The target is hydrogenase maturation protease.

Target sequence: MSTPWVRCLILACGNTLRGDDGIGPFLCSWAGERFAGEPGVQTIARQQWTPDLAQDIANAESVLFIDCAVDLGPGQLLLRQIKAAPPAAVSTHHSGAAELLRLAQDLYNATPRRACLLTIGAGSVDLGEEFSAPMQAAIPNAKGLLELTLRQLLRRPTV

Starting binder sequence: MKVKELVKELLKFIRKALEKGKSAEEFLKEMNKVISKFLSPSERKALKGKFERLAKKSKNYPNYKLFWEFLKEVLKVLKKKKKKK

Predicted complex (target, then binder):
């Protein structure tokens, strides 16, 4: 019998010293404070997602990944559900959200009931801590979508 | 399964190394202890050589990338071992 120990895990990736690349950790910190009174919410922010995070994912009922993207227009938001990468993806050269889900499944026989990825389009990743104008303009909508998503992920289906 | 247990041990070790900010040299030294249960001395020596080359190429990179690349190299050695059966 496997019972998740964390109801929702928020995993953010980004470098806070590289402009818009810091948006994931920024939103992750905000969500942690916003949901501080909610039992079962855990936040983890890293410069890069590392393979040790598979164990945290395996202990979570739901996971929300937060990252920035260069293939979205600056400040554009994209929220999608994601699944574990196919087994062949274990030969990839980098760790992404789908690969971490696959690793959790392979090692711990555990897949979160729901997994979502929120990406925000980067305008600038130049050295510095400030967000670009498009990213600044996107923050209120990103926070709103993040809060809505987290509240949906925290709902437990009735058996 | 021994492969899953090795990978889990490597993941625990990687987390500890990240938390303590270990150098590439410290990581390599301690990693050899972790893998000694599963790999022959010749396989460990070959893997050490690959890791040293990765560390040279990655000296200006955060250690996070080095740890992922090292895990990939260990998995390649384990795949070769499995195929030789």
């Amino acid at each position: 019998m496997s019972t998740p120990w964390v109801r929702c895990l928020i995993l953010a990736c980004g470098n806070t010293l590289r402009g818009d690349d810091g948006i994931g950790p920024f939103l992750c910190s905000w969500a942690g404070e916003r949901f501080a009174g909610e039992p079962g919410v855990q936040t983890i922010a890293r410069q890069q997602w590392t393979p040790d995070l598979a164990q945290d994912i395996a202990n979570a009922e739901s996971v929300l990944f937060i990252d920035c993207a260069v293939d979205l227009g600056p400040g554009q938001l994209l929220l999608r559900q994601i699944k574990a990468a196919p087994p062949a993806a274990v030969s990839t050269h980098h760790s992404g959200a789908a690969e971490l889900l696959r690793l959790a499944q392979d090692l711990y026989n555990a897949t979160p009931r729901r997994a979502c990825l929120l990406t925000i389009g980067a305008g600038s990743v130049d050295l510095g801590e400030e967000f670009s104008a498009p990213m600044q303009a996107a923050i209120p909508n990103a926070k709103g979508l993040l809060e809505l998503t987290l509240r949906q992920l925290l709902r437990r289906p009735t058996v | 399964m021994k492969v899953k247990e090795l990978v889990k041990e490597l993941l625990k070790f990687i987390r500890k190394a990240l938390e303590k900010g270990k150098s590439a040299e410290e990581f390599l030294k301690e990693m050899n202890k972790v893998i000694s249960k599963f790999l022959s001395p010749s396989e460990r020596k070959a893997l050490k050589g690959k890791f040293e080359r990765l560390a040279k190429k990655s000296k200006n990179y955060p250690n996070y990338k080095l740890f992922w690349e090292f895990l990939k190299e260990v998995l390649k050695v384990l795949k070769k071992k499995k195929k030789k059966k």

All structures and all changes in binding described here are computational predictions, and none has been checked by experiment.

## Variant 1

Leu11→Tyr + Glu69→Asn + Leu71→Met is predicted to diminish binding sharply relative to the starting minibinder, which remains the template. In the template, binder Leu11 in helix 1 lies against target Pro51 and Asp52. In helix 4, Leu71 also meets Pro51, while Glu69 grazes target His93. The variant has no reliable bound structure. Changing both leucines may spoil the hydrophobic fit around Pro51, but the three effects cannot be separated.

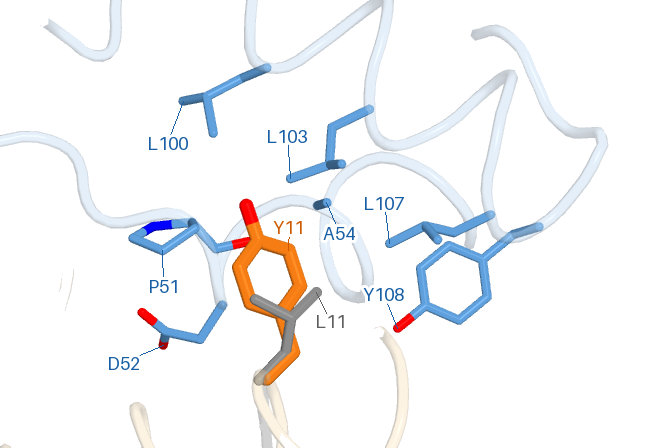
Leu11→Tyr overlaid on the template's pose near target Pro51, Asp52 and Leu107, with the old side chain gray, the new one orange and target residues blue. Throughout, dashed lines are the polar contacts of just the one model drawn; a bond that most other predictions lack is treated as absent in the text.

## Variant 2

Lys4→Arg + Ile14→Pro + Lys72→Tyr scores far below the template. Binder Lys4 originally donates a hydrogen bond to the backbone of target Asp106, Ile14 brushes Pro51 and Asp52, and Lys72 brushes His93 and His94. The new complex is too uncertain to assign contacts. Proline lacks a backbone NH and could disrupt helix 1, although it is not tested alone.

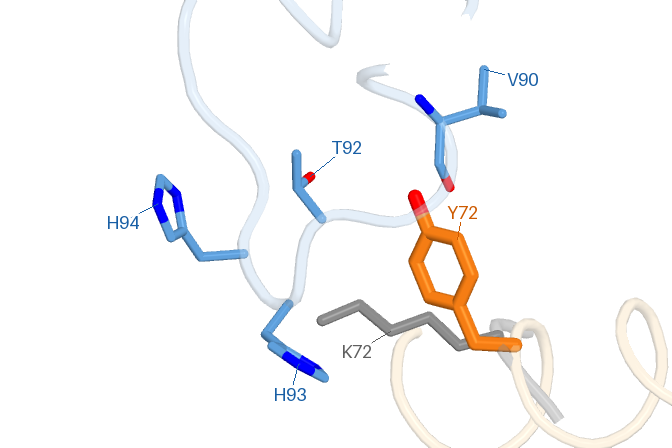
Lys72→Tyr overlaid on the template's pose near target Thr92, His93 and His94.

## Variant 3

Arg15→Tyr is expected to give a much weaker binder. From helix 1, binder Arg15 forms salt bridges with target Asp52 and Asp56 and a hydrogen bond to the Asp52 backbone. With tyrosine, no dependable pose emerges. A neutral ring cannot form salt bridges, which suggests that this acidic patch needs a positive partner despite the nearby target Arg46.

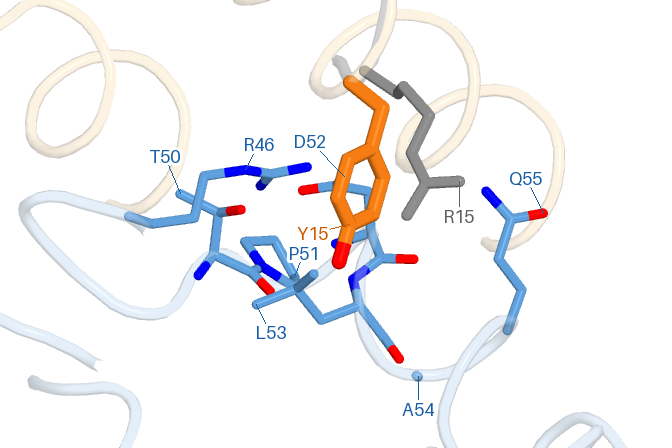
Arg15→Tyr overlaid on the template's pose near target Arg46, Asp52 and Gln55.

## Variant 4

Leu18→Ile + Val34→Tyr + Lys83→Arg is predicted to boost binding, and this variant becomes the template. Binder Ile18 rests against target Thr50, as leucine did. Positions 34 in helix 2 and 83 in helix 4 make no lasting target contact before or after. The contacts at these sites do not account for the gain, and no single substitution can be credited.

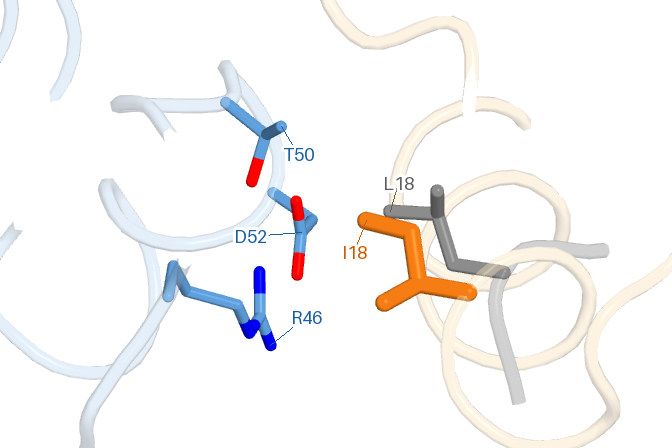
Leu18→Ile beside target Arg46, Thr50 and Asp52.

## Variant 5

Trp68→Val is predicted to weaken binding. Binder Trp68, in helix 4, hydrogen-bonds to the backbone of target Trp49 and covers Thr50, Pro51, Leu100 and Leu103. Valine reaches only Pro51 and Leu103, and the binder adopts a different pose. The loss probably reflects both the smaller nonpolar surface and the missing indole NH donor.

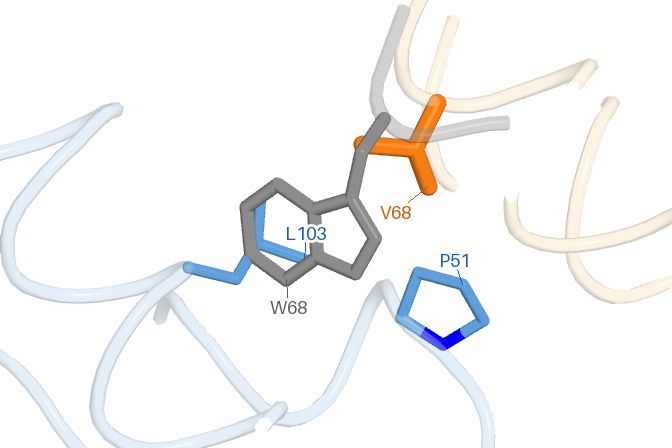
Trp68→Val near target Pro51 and Leu103, with the template overlaid on the variant's pose.

## Variant 6

Glu52→Ala is predicted to strengthen binding substantially and is carried forward into the template. Binder position 52, in helix 3, has no persistent target contact with either side chain, so direct contacts do not explain the result. Alanine may stabilize the helix, or removing a negative charge may ease the approach to the target's acidic residues.

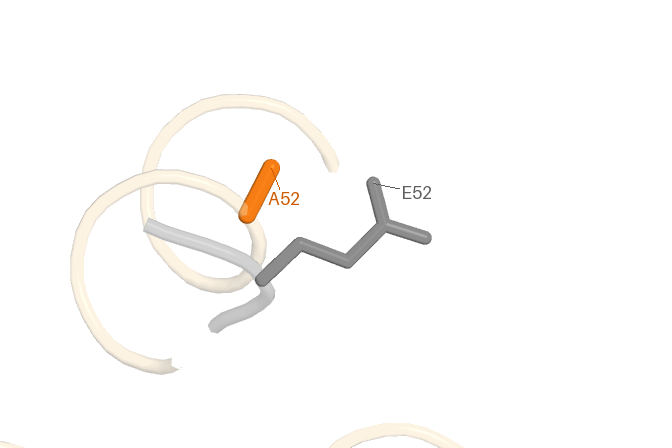
Glu52→Ala in the binder, with no target residue close enough to be drawn.

## Variant 7

With Leu11→Ala + Ile14→Arg + Tyr64→Trp, predicted binding falls steeply. In the current template, binder Leu11 contacts target Pro51, Asp52, Gln55, Leu107 and Tyr108, with a backbone hydrogen bond to Gln55. Ile14 lies against Asp52, and Tyr64 against Gln48. The variant cannot be placed reliably on the target. Alanine would leave much of the leucine's space empty, though the two bulkier replacements may also contribute.

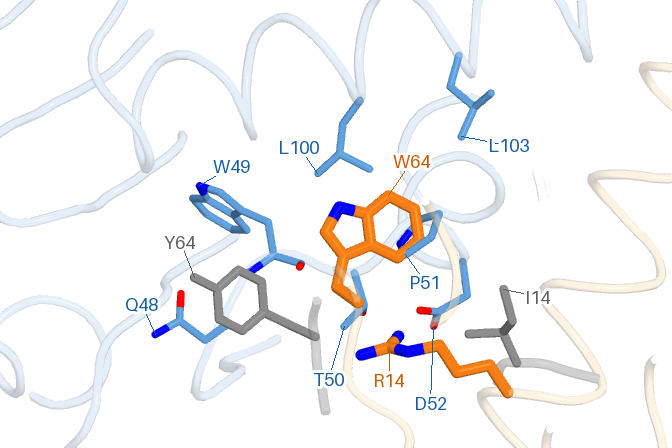
Tyr64→Trp and Ile14→Arg overlaid on the template's pose near target Gln48, Pro51 and Asp52.

## Variant 8

Leu54→His + Phe67→Leu + Leu71→Phe scores well below the template. Binder Phe67 and Leu71 both originally meet target Pro51. Leu67 loses that contact, whereas Phe71 keeps it and adds Leu103. Binder Lys72 gains a salt bridge with target Glu99, and position 54 in helix 3 stays off the interface. Aromatic rings stack well on proline, so losing the ring at 67 is one plausible cost among the three changes.

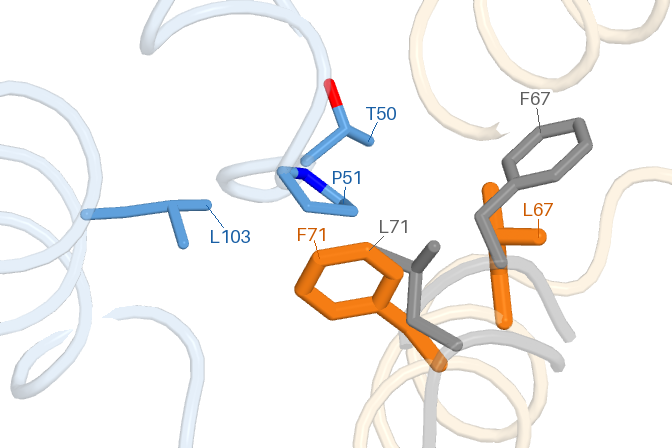
Leu71→Phe and Phe67→Leu beside target Thr50, Pro51 and Leu103.

## Variant 9

A far weaker binder is expected from Ile14→Ser + Lys33→Arg + Leu71→Phe. The template's Ile14 and Leu71 contact target Asp52 and Pro51, respectively, while Lys33 in helix 2 has no stable partner on the target. No trustworthy pose is obtained. Shrinking one hydrophobic side chain while enlarging another may distort the binding face, but the individual effects are unresolved.

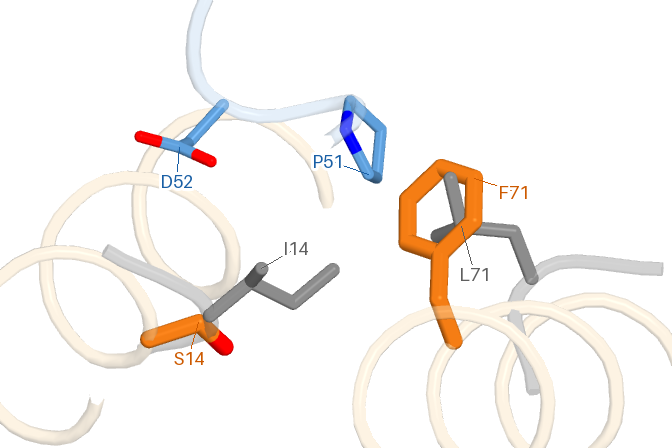
Leu71→Phe and Ile14→Ser beside target Pro51 and Asp52.

## Variant 10

Lys65→Ser leaves predicted binding essentially unchanged and is not adopted. Binder Lys65, in helix 4, makes no sustained target contact, and serine only skims target Gln48. The position appears peripheral, with little depending on the length or charge of the lysine.

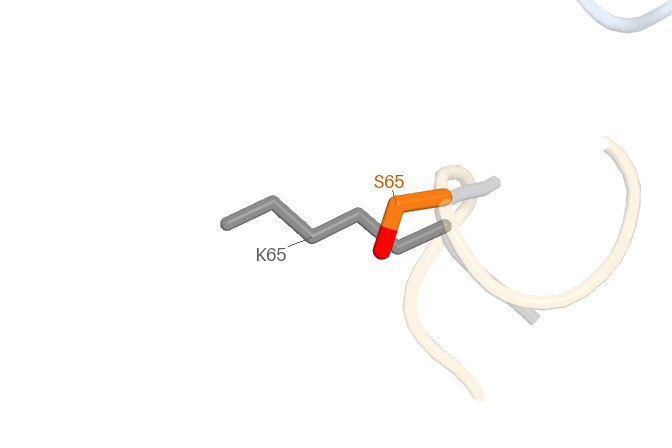
Lys65→Ser in the binder, with no target residue near enough to be drawn.

## Variant 11

Ala24→Gln + Lys37→Glu + Leu71→Phe is predicted to diminish binding greatly. Binder positions 24 and 37, in helix 2, remain off the interface. Phe71 again adds target Leu103 to the Pro51 contact made by leucine, but binder Phe67 loses Pro51 and Trp68 loses Leu103. The larger ring may displace its neighbors. All three variants with Phe71 so far score poorly, although each carries other substitutions, here including a charge reversal.

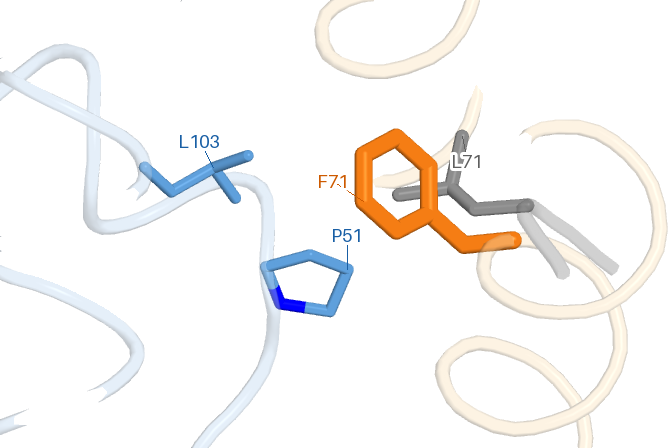
Leu71→Phe beside target Pro51 and Leu103.

## Variant 12

Trp68→Pro scores far below the template. Binder Trp68 here spans target Thr50, Pro51, Glu99, Leu100 and Leu103 and retains its hydrogen bond to the Trp49 backbone. Proline keeps only Pro51 and Leu103, in a different pose. As with valine, a small side chain seems unable to cover this patch, and proline may additionally distort helix 4.

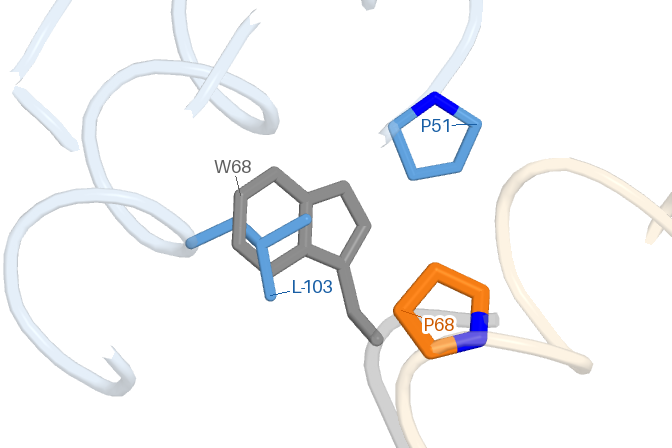
Trp68→Pro near target Pro51 and Leu103, with the template overlaid on the variant's pose.

## Variant 13

Lys4→Glu is predicted to weaken binding markedly. Binder Lys4 now rests on target Leu107, but glutamate makes no lasting contact and the pose shifts. Binder Lys8 loses its hydrogen bond to the Leu107 backbone and its packing against Leu107 and Tyr108. New contacts from binder Ile14 to Pro51, Lys72 to Glu99 and Leu75 to Leu107 do not compensate. Repulsion from target Asp106 may push this end of helix 1 away.

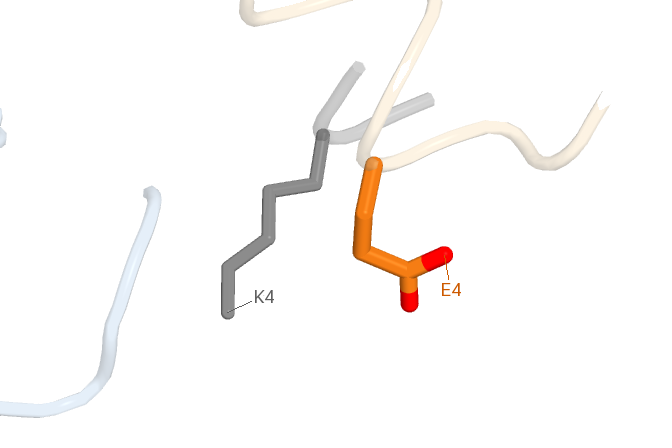
Lys4→Glu with the template overlaid on the variant's pose and no target residue close enough to be drawn.

## Variant 14

Ile18→Val + Trp68→Phe + Leu71→Ile is expected to bind much more weakly. Binder Val18 keeps target Thr50, and Phe68 touches the same surface as tryptophan but cannot hydrogen-bond to the Trp49 backbone. Ile71 only grazes Pro51 and Leu103, where leucine sat against Pro51. Binder Ile14 gains Pro51, and Lys72 pairs with Glu99. The missing hydrogen bond and looser fit at 71 are both plausible causes, and neither is isolated.

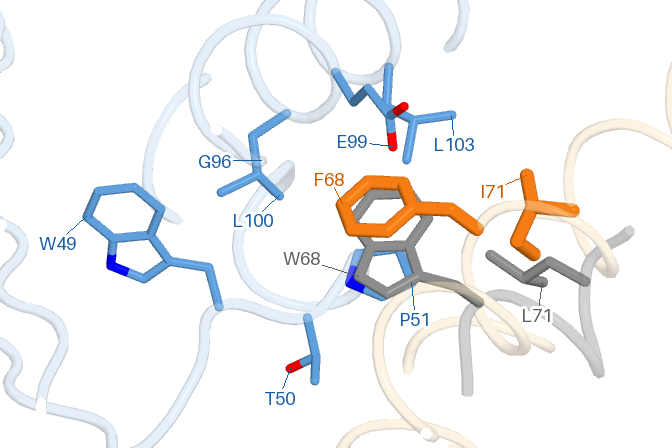
Trp68→Phe and Leu71→Ile beside target Trp49, Pro51, Leu100 and Leu103.

## Variant 15

For Arg15→Glu, the prediction is a large loss of binding. The substitution puts a carboxylate where binder Arg15 bridged target Asp52 and Asp56, and no credible complex results. Glutamate would repel both aspartates, and any attraction to target Arg46 appears insufficient. Together with the tyrosine result, this points to a need for positive charge here.

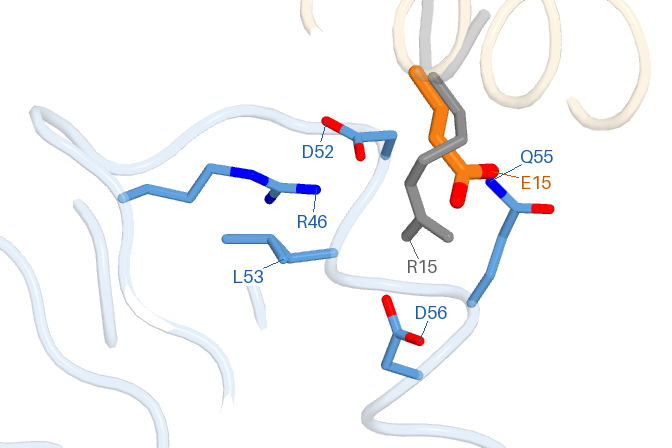
Arg15→Glu overlaid on the template's pose near target Arg46, Asp52 and Asp56.

## Variant 16

Ile14→Ser alone scores far below the template. Binder Ile14 lies against target Asp52, whereas serine only brushes Pro51. The pose shifts, and binder Lys8 again loses its hold on Leu107 and Tyr108. Contacts form from binder Ile18 to Pro51, Tyr64 to Glu99 and Lys65 to Pro87 without offsetting the loss. Isoleucine's hydrophobic bulk probably helps seat helix 1, and its removal could by itself account for variant 9.

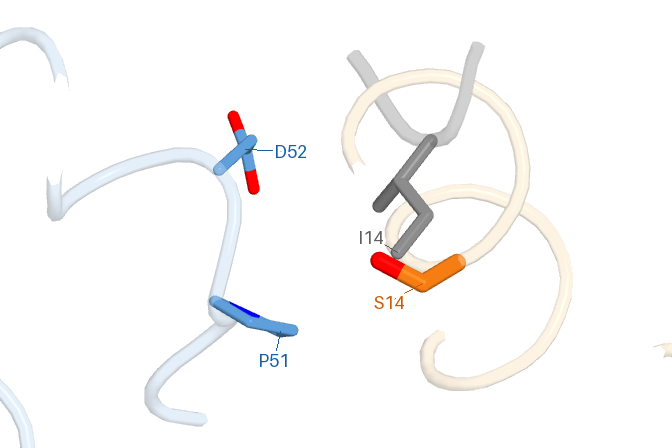
Ile14→Ser beside target Pro51 and Asp52.

## Variant 17

Val7→Ile + Lys8→Met + Ile14→Arg is predicted to diminish binding severely. In the template, binder Val7 meets target Leu107, Lys8 meets Leu107 and Tyr108, and Ile14 meets Asp52. The variant's placement is too uncertain to interpret. Methionine cannot supply lysine's hydrogen bond to the Leu107 backbone. Arg14 might seem suited to Asp52, but both variants containing it score poorly, each alongside other changes.

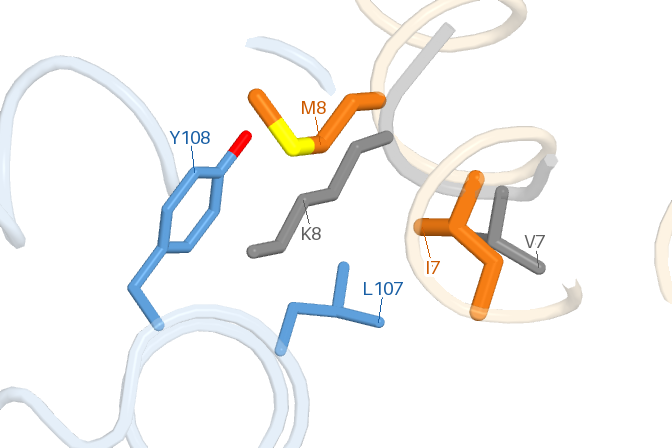
Lys8→Met and Val7→Ile overlaid on the template's pose near target Leu107 and Tyr108.

## Variant 18

Tyr64→Glu is expected to give a considerably weaker binder. Binder Tyr64, in helix 4, lies against target Gln48, and glutamate keeps that contact while adding Thr50. The contacts therefore do not explain the decline. A charged side chain may be costly to bury against this loop, where tyrosine offers a broad, neutral surface.

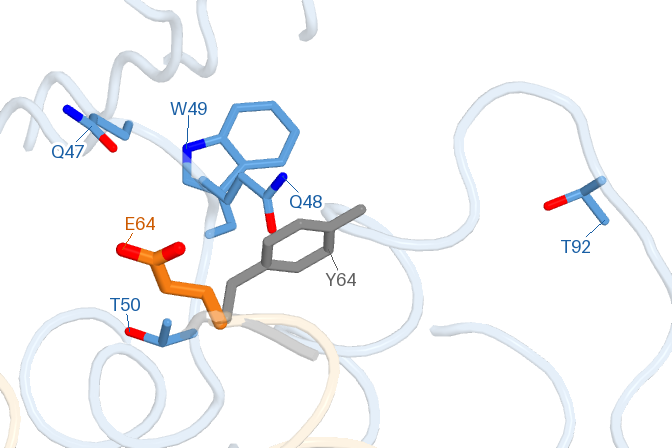
Tyr64→Glu beside target Gln48, Trp49 and Thr50.

## Final design and target preferences

The best design is variant 6, which carries Leu18→Ile + Val34→Tyr + Glu52→Ala + Lys83→Arg. It has a confidently modelled interface and is predicted to bind far more strongly than the starting design.

Final binder sequence: MKVKELVKELLKFIRKAIEKGKSAEEFLKEMNKYISKFLSPSERKALKGKFARLAKKSKNYPNYKLFWEFLKEVLKVLKKKKRKK

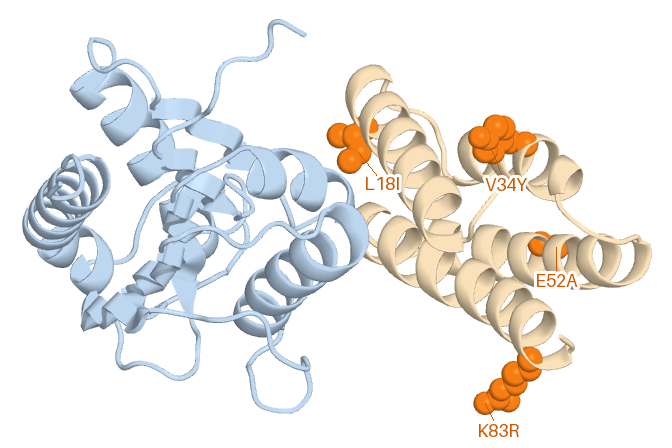
The final complex, with the target pale blue, the binder pale orange and side chains that differ from the start shown as orange spheres.

The predictions favor a binder that surrounds target Pro51 with hydrophobic side chains from helices 1 and 4. Single substitutions give the clearest support to Arg15 opposite target Asp52 and Asp56, and to Trp68, which combines broad packing with a hydrogen bond to the Trp49 backbone. They also favor hydrophobic Ile14 against Asp52, aromatic Tyr64 against Gln48, and Lys4 near Asp106 and Leu107.

Less direct evidence supports keeping binder Leu11, Phe67 and Leu71 around target Pro51, an aliphatic residue at 18 against Thr50, and Val7 and Lys8 at the Leu107 end of the site. Away from the interface, alanine is preferred to glutamate at binder position 52, while position 65 tolerates serine.

The predictions disfavor glutamate at binder positions 4, 15 and 64, loss of charge at 15, small side chains at 14 and 68, and proline in the contacting helices. Phenylalanine at 71 is suspect but is never tested alone. Added contacts, including a salt bridge to target Glu99, do not rescue variants that give up the established ones.